The target is a DUF2089 domain-containing protein from the Terrabacteria group. Its binding site is largely helical, with adjoining loops, and mixes aromatic and aliphatic side chains with polar and acidic ones.

Target sequence, possibly one domain of the protein: MKSDWIFNLDDNEIAFIKQFILSSGSLKSMANYYDSSYHIIRNNLNQLIEKVKLMEVDEDPYVKFIKSLALQDKYDYETTKKLIDKYNERRQANE

The binder is a nanobody with this starting sequence: QVQLVESGGGVVQPGRSLRLSCAASGFFVIVKTSGWYRQAPGKQRELVASISEYDGSTYYADSVKGRFTISRDNSKNTMYLQMNSLKPEDTAVYYCAKLVSYFGGPTYYVWGQGTQVTVSS

Folding the sequences together gives this model.
């Protein structure tokens, strides 16, 4: 059974995402559409982002490769975790 | 789910004060108006005070003007009703409510459970 993060969203959250796409990602345009303000819409977006992060499954090919080497006893668990943590740290730094 | 929780109700003597609080959580909606309503036994629920979330403008029922003050603390997502110079006729269950709009849905009210305020000698 596949992980379906979008199916864990209710109709209201999906409507927000639809309008976000229709607005080409412009929160100012969304605020105008909903007769609201930028900061209210920004807060709604941030809440949705945090919800999606909780449902995220890490499928990065490099992380998957590192885990496969640990299964072959090439690295112990702590070394494998350090490699994954360092890789993820570098990814965040490359804005 | 939007949830509203009132607190601060109780039994007080006439002329005293109470401060009601309404804590809000679980919001993925556009909040348009926040307010306080009350319902005395055998009476219809009536609007006491409200505040617009857009510009902060306030409304008060004539029966409470000059005695009650609605306010909010957006950093705590909490709304307040300061009730001064309380009278026996203010005895009621007080409800906080928010008028909200869904993204792609209609506008509707969300209600708290209510808190009892009793003003008696």
């Amino acid at each position: 059974m596949k992980s379906d993060w979008i199916f864990n969203l209710d109709d209201n959250e999906i409507a927000f995402i639809k309008q976000f796409i229709l607005s080409s990602g412009s929160l100012k345009s969304m605020a105008n559409y909903y007769d609201s303000s930028y900061h209210i819409i920004r807060n709604n977006l941030n809440q949705l982002i945090e919800k999606v992060k909780l449902m995220e499954v890490d499928e990065d090919p490099y992380v998957k490769f590192i885990k496969s080497l640990a299964l072959q006893d090439k690295y112990d668990y702590e070394t494998t975790k350090k490699l994954i943590d360092k890789y993820n740290e570098r990814r965040q730094a490359n804005e | 789910q939007v949830q509203l929780v009132e607190s601060g109700g109780g039994v007080v003597q006439p002329g005293r004060s109470l401060r009601l609080s309404c804590a809000a959580s679980g919001f993925f909606v556009i909040v348009k108006t926040s307010g306080w309503y009350r319902q005395a036994p055998g009476k219809q629920r009536e609007l006491v005070a409200s505040i617009s979330e857009y510009d902060g403008s306030t409304y008060y029922a004539d029966s409470v003007k000059g005695r009650f003050t609605i306010s909010r603390d957006n950093s705590k997502n909490t709304m307040y009703l300061q009730m001064n110079s309380l009278k026996p006729e203010d005895t009621a269950v007080y409800y906080c409510a928010k008028l909200v709009s869904y993204f792609g849905g209609p506008t509707y009210y969300v209600w708290g459970q209510g808190t009892q305020v009793t003003v008696s000698s």

Residues are numbered sequentially along each chain, not by an antibody scheme. Initially, the binder's CDR1 loop meets the target through F27, F28 and I30, and its CDR3 loop through Y102 and F103. Each mutant is made from the best design so far and compared with it. All structures and changes in binding described here are computed, not measured.

## Mutant 1: S52R

Binder S52, in CDR2, has no lasting contact with the target. The S52R variant is predicted to be a far better binder than the start, and it is carried forward. The arginine forms a salt bridge with target D35. Binder V31 also gains a backbone hydrogen bond to target S36 and packing against I40, while binder E53 gains a hydrogen bond to target S37. The benefit may come from this broader settling against the target loop more than from the charge pair itself.

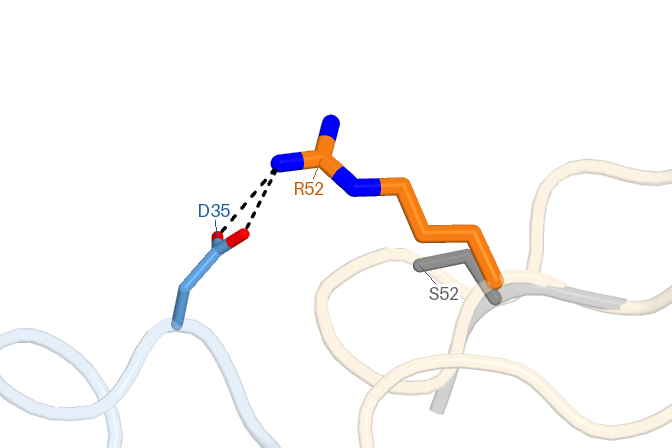
S52R beside target D35, with the old binder laid onto the new pose, the old side chain gray, the new one orange and the target's residues blue. These views use one predicted model apiece and draw its polar contacts as dashes; the text goes by what most predictions agree on, which may be fewer bonds.

## Mutant 2: Y54F

Binder Y54, also in CDR2, rests against target N32, D35 and S36. In the model, Y54F seems not to matter for binding, so tyrosine stays. Phenylalanine still touches target D35 and S36 but leaves N32, suggesting that the hydroxyl contributes little.

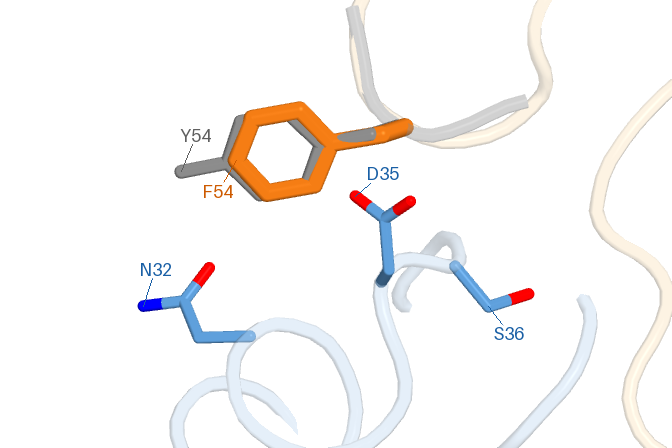
Y54F with target N32, D35 and S36.

## Mutant 3: I30L

Binder I30 leans on target Y34. I30L is predicted to reduce affinity and is dropped. Leucine touches target Y34 and S36, but binder V31 loses its hydrogen bond and packing, and binder R52 its salt bridge. Moving the side chain's branch point probably disturbs how the neighboring residues sit.

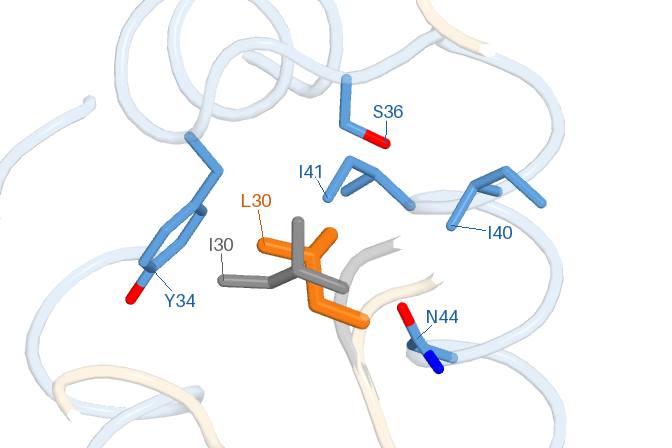
I30L among target Y34, S36, I40, I41 and N44.

## Mutant 4: K32L and F103Y

Binder K32, in CDR1, hydrogen-bonds to the backbone of target Y34. Binder F103 lies against target A15, F16, Y34 and N44, with a backbone hydrogen bond to N12. The model suggests that K32L with F103Y enhances recognition of the target, and both are kept.

Leucine contacts target D35, whose salt bridge with binder R52 disappears. Tyrosine retains the phenylalanine's contacts, reaches target I41 and hydrogen-bonds to N44. A ring with a polar tip plausibly suits this partly polar surface, though neither substitution can be credited alone.

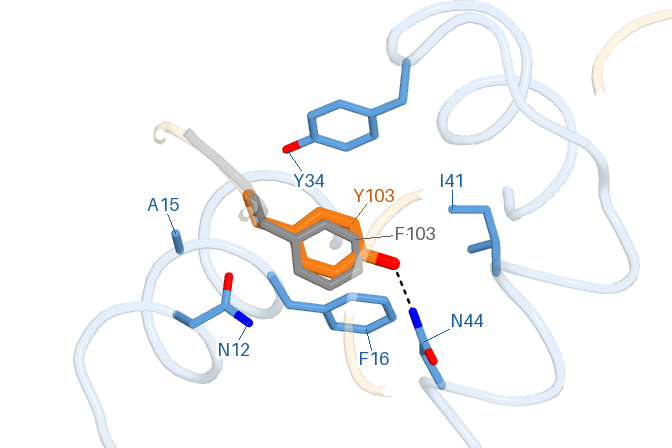
F103Y with target N12, A15, F16, Y34, I41 and N44.

## Mutant 5: V29Y and Y103M

Binder V29, in CDR1, makes a backbone hydrogen bond to target N44, while binder Y103 occupies the patch around target F16, Y34 and N44. With V29Y and Y103M, the nanobody is expected to bind less avidly, and neither is kept.

The hydrogen bond at position 29 survives. Methionine lacks the tyrosine's hydrogen bonds and settles against target N12, E13, F16, N44 and L48, while binder F28 loses hold of target N12 and E13. The flexible chain may be competing for the surface that F28 covered.

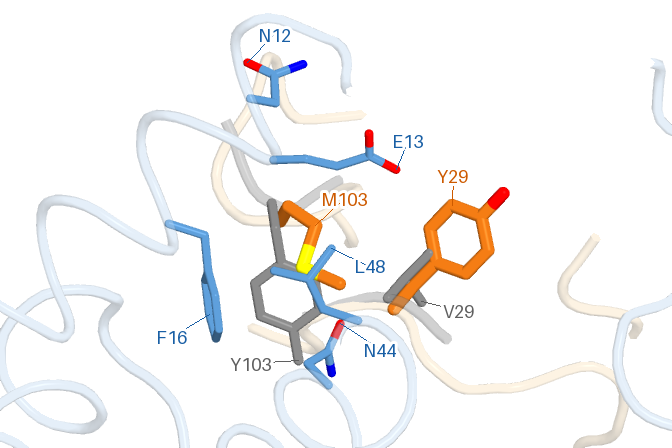
Y103M and V29Y with target N12, E13, F16, N44 and L48, the old binder laid onto the new pose.

## Mutant 6: V31T and E53S

Binder V31 touches target I40 and has a backbone hydrogen bond to S36. Binder E53 lies along target S36, S37 and I40, hydrogen-bonding to S37. With V31T and E53S, predicted binding is far weaker than in the best design so far, and the pair is discarded. No reliable arrangement of the complex emerges. Added polarity at 31 or shorter reach at 53 could spoil the fit around target I40.

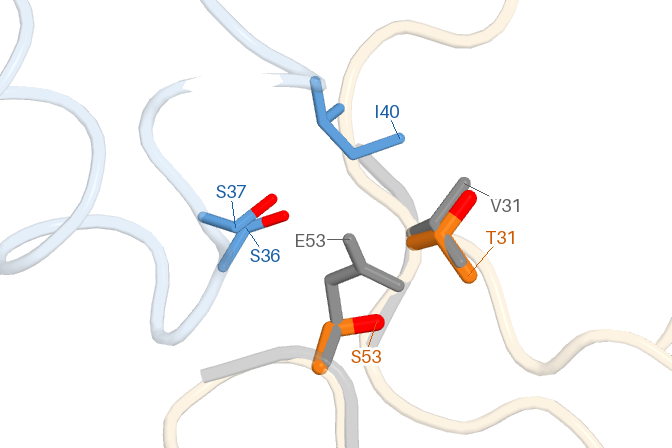
E53S and V31T laid onto the earlier pose, beside target S36, S37 and I40.

## Mutant 7: E53Q and Y103T

Binder E53 hydrogen-bonds to target S37, and binder Y103 to target N44. Computationally, the variant with E53Q and Y103T looks like a far worse binder, and it is set aside. Its placement is too uncertain to assign contacts. Threonine cannot cover the area of an aromatic ring, but losing the glutamate's charge may also matter.

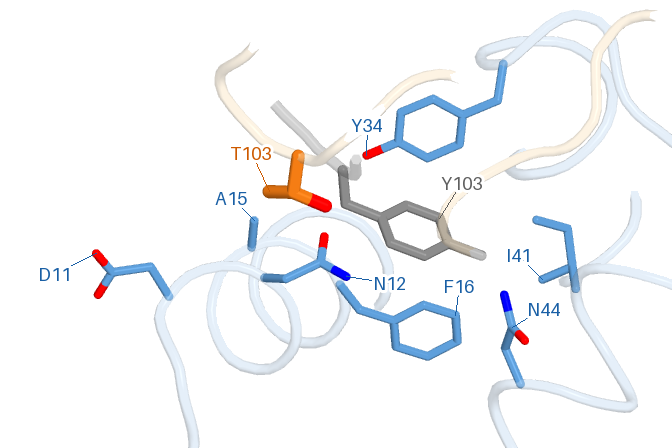
Y103T laid onto the earlier pose, near target N12, F16, Y34 and N44.

## Mutant 8: I30W and E53R

Binder I30 touches target Y34, and binder E53 meets target S36, S37 and I40. Together, I30W and E53R seem to hurt predicted binding severely, and neither is retained. The model finds no dependable binding geometry. The bulk of tryptophan and the charge reversal at 53 are both possible causes.

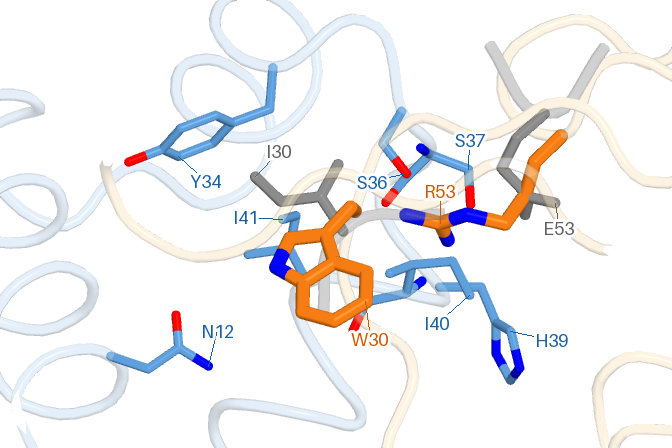
E53R and I30W laid onto the earlier pose, near target Y34, S36, S37 and I40.

## Mutant 9: F28Q and I30P

Binder F28 covers target N12, E13, F16, N44 and L48, with a backbone hydrogen bond to N12, while binder I30 adjoins target Y34. F28Q with I30P is computed to be strongly affinity-reducing and is not kept. There is no trustworthy structure to explain why. Proline restricts the backbone and may distort CDR1, although its effect cannot be separated from the glutamine's.

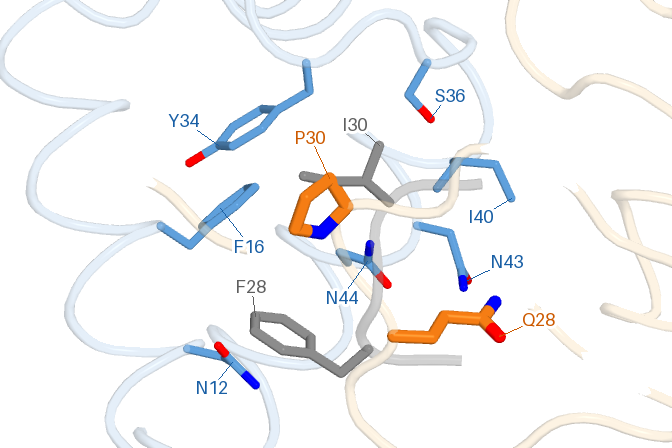
F28Q and I30P near target N12, F16, Y34 and N44.

## Mutant 10: F28I and V31A

Binder F28 sits on the patch around target N12 and F16, and binder V31 against target S36 and I40. The model suggests that F28I with V31A hinders recognition, so both are dropped.

Isoleucine moves to target N43, N44 and Q47, with a backbone hydrogen bond to Q47. Alanine keeps the bond to target S36 but no longer reaches I40. Binder E53 loses its hydrogen bond to target S37, and binder L32 its contact with target D35. These losses around the target loop may outweigh new packing by binder I30 and Y54.

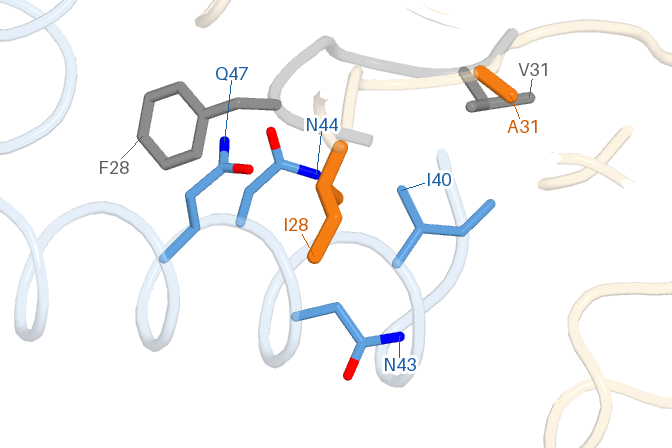
F28I and V31A with target I40, N43, N44 and Q47, the old binder laid onto the new pose.

## Mutant 11: F27V and Y103V

Binder F27 has a backbone hydrogen bond to target Q47, and the ring of binder Y103 meets target F16, Y34 and their neighbors. With F27V and Y103V, the nanobody is predicted to bind far less avidly, and the pair is left behind. The complex cannot be modelled with confidence. Valine may be too short at 103, or removing the ring at 27 may unsettle CDR1.

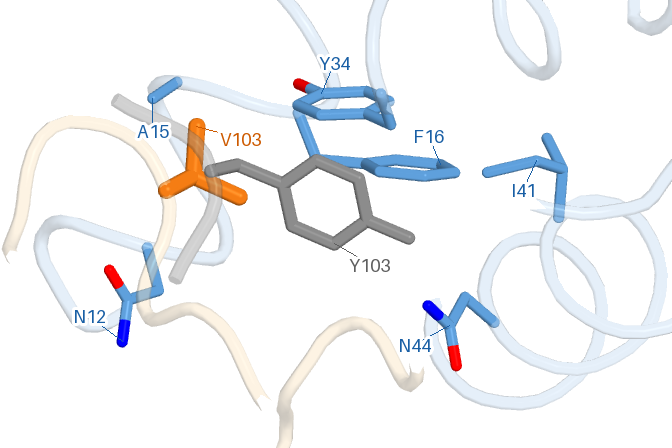
Y103V with target N12, A15, F16, Y34, I41 and N44.

## Mutant 12: E53L and Y103I

Binder E53 and Y103 each combine packing with hydrogen bonding, to target S37 and N44 respectively. With E53L and Y103I, the computed association is much weaker, and the best design so far stands. No convincing pose is available to inspect. Both replacements are purely nonpolar, which suggests that hydrophobicity alone is insufficient at one or both sites.

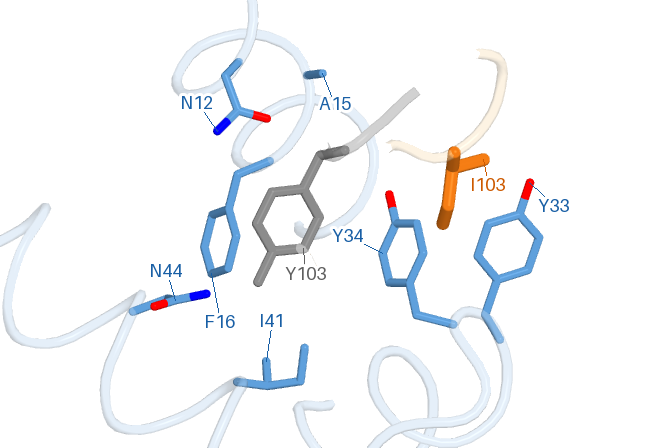
Y103I laid onto the earlier pose, near target F16, Y34, I41 and N44.

## Mutant 13: F28N and Y54L

Binder F28 spans target N12, E13, F16, N44 and L48, and binder Y54 touches target N32, D35 and S36. The variant with F28N and Y54L looks like a better binder in the prediction and becomes the best design so far.

Asparagine rests against target Q47, and leucine against N32 and S36. Binder Y103 now covers the phenylalanine's former patch, binder I30 reaches target F16 and I41, and the salt bridge from binder R52 returns. Binder V31, L32 and N74 lose their packing against target I40, D35 and H39, respectively. A smaller residue at 28 may let its neighbors fit more closely, but the leucine could also be responsible.

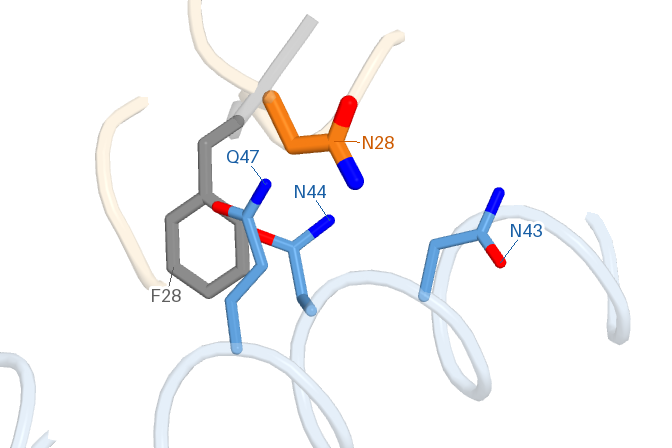
F28N with target N43, N44 and Q47, the old binder laid onto the new pose.

## Mutant 14: R52K

Binder R52 forms a salt bridge with target D35. R52K seems to make no difference to predicted binding, and arginine stays. Lysine finds no steady partner, while binder V31 regains target I40, binder L54 reaches target D35, and binder N28 leaves target Q47. The salt bridge appears dispensable here, perhaps because packing compensates.

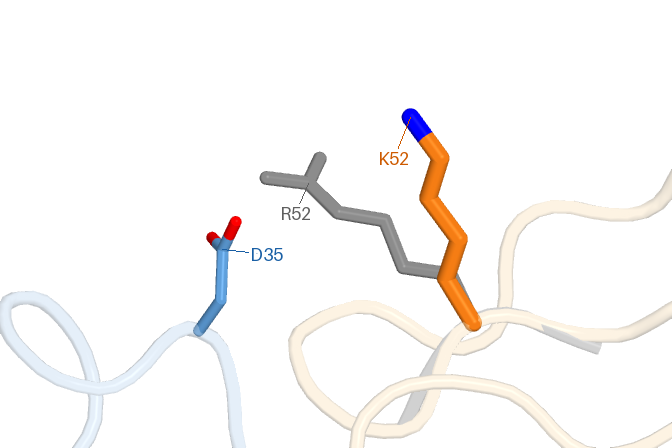
R52K beside target D35.

## Mutant 15: V29Y and G105H

Binder V29 has a backbone hydrogen bond to target N44, and binder G105, in CDR3, only grazes target N12. V29Y with G105H is predicted to reduce affinity sharply and is discarded. The binding geometry is too uncertain to show a cause. Both substitutions add bulk that may crowd the loops, and histidine also removes glycine's backbone freedom.

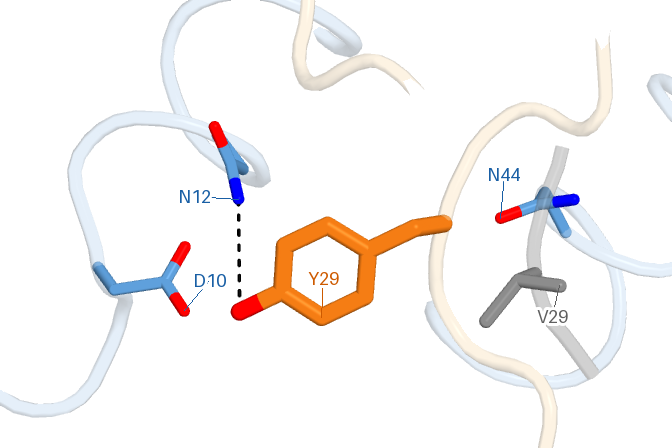
V29Y with target D10, N12 and N44.

## Mutant 16: N28H

Binder N28 lies against target Q47. The model suggests that N28H leaves recognition about the same, so asparagine remains. Histidine keeps that contact, and binder I30 adds one with target N44. This position apparently accepts either polar side chain.

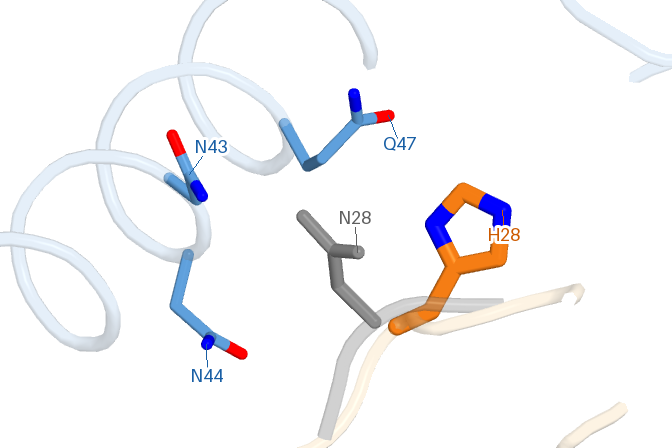
N28H with target N43, N44 and Q47.

## What the target favors

The best design overall is mutant 13, which carries F28N, K32L, S52R, Y54L and F103Y. It is predicted to bind far better than the start, with moderate confidence in its modelled interface.

Its sequence is: QVQLVESGGGVVQPGRSLRLSCAASGFNVIVLTSGWYRQAPGKQRELVASIRELDGSTYYADSVKGRFTISRDNSKNTMYLQMNSLKPEDTAVYYCAKLVSYYGGPTYYVWGQGTQVTVSS

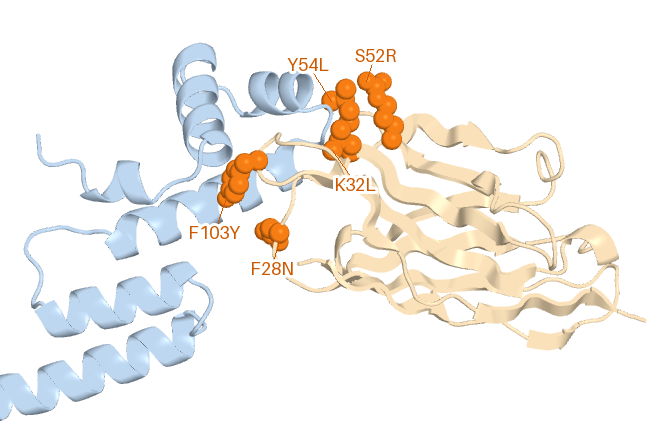
The final complex, with the target pale blue, the binder pale orange and the side chains that differ from the start as orange spheres.

On the helical surface around target F16 and N44, the predictions favor tyrosine at binder position 103, where it combines broad packing with hydrogen bonds to the backbone of target N44 and L48. Every nonaromatic replacement fares worse, though always alongside another substitution. Next to it, binder Y102 touches target D10 and hydrogen-bonds to E13. Binder position 30 favors isoleucine against target F16, Y34 and I41, and even leucine is poorer where tested.

At the target loop from D35 to S37, the predictions favor a long, positively charged residue at binder position 52, whether arginine or lysine. They also support keeping binder V31 and E53, which hydrogen-bond to target S36 and S37, although these are only ever changed in pairs. There is more latitude at binder position 28, which accepts asparagine or histidine, and at 54, which appears not to need a hydroxyl. The leucines at 32 and 54 both belong to favorable pairs.

The predictions argue against mutants with proline or tryptophan at binder position 30, tyrosine at 29 or histidine at 105, again on paired evidence. Overall, they favor a binder that holds the helical patch and the neighboring loop together, with CDR1 keeping its backbone hydrogen bonds to target N44 and S36.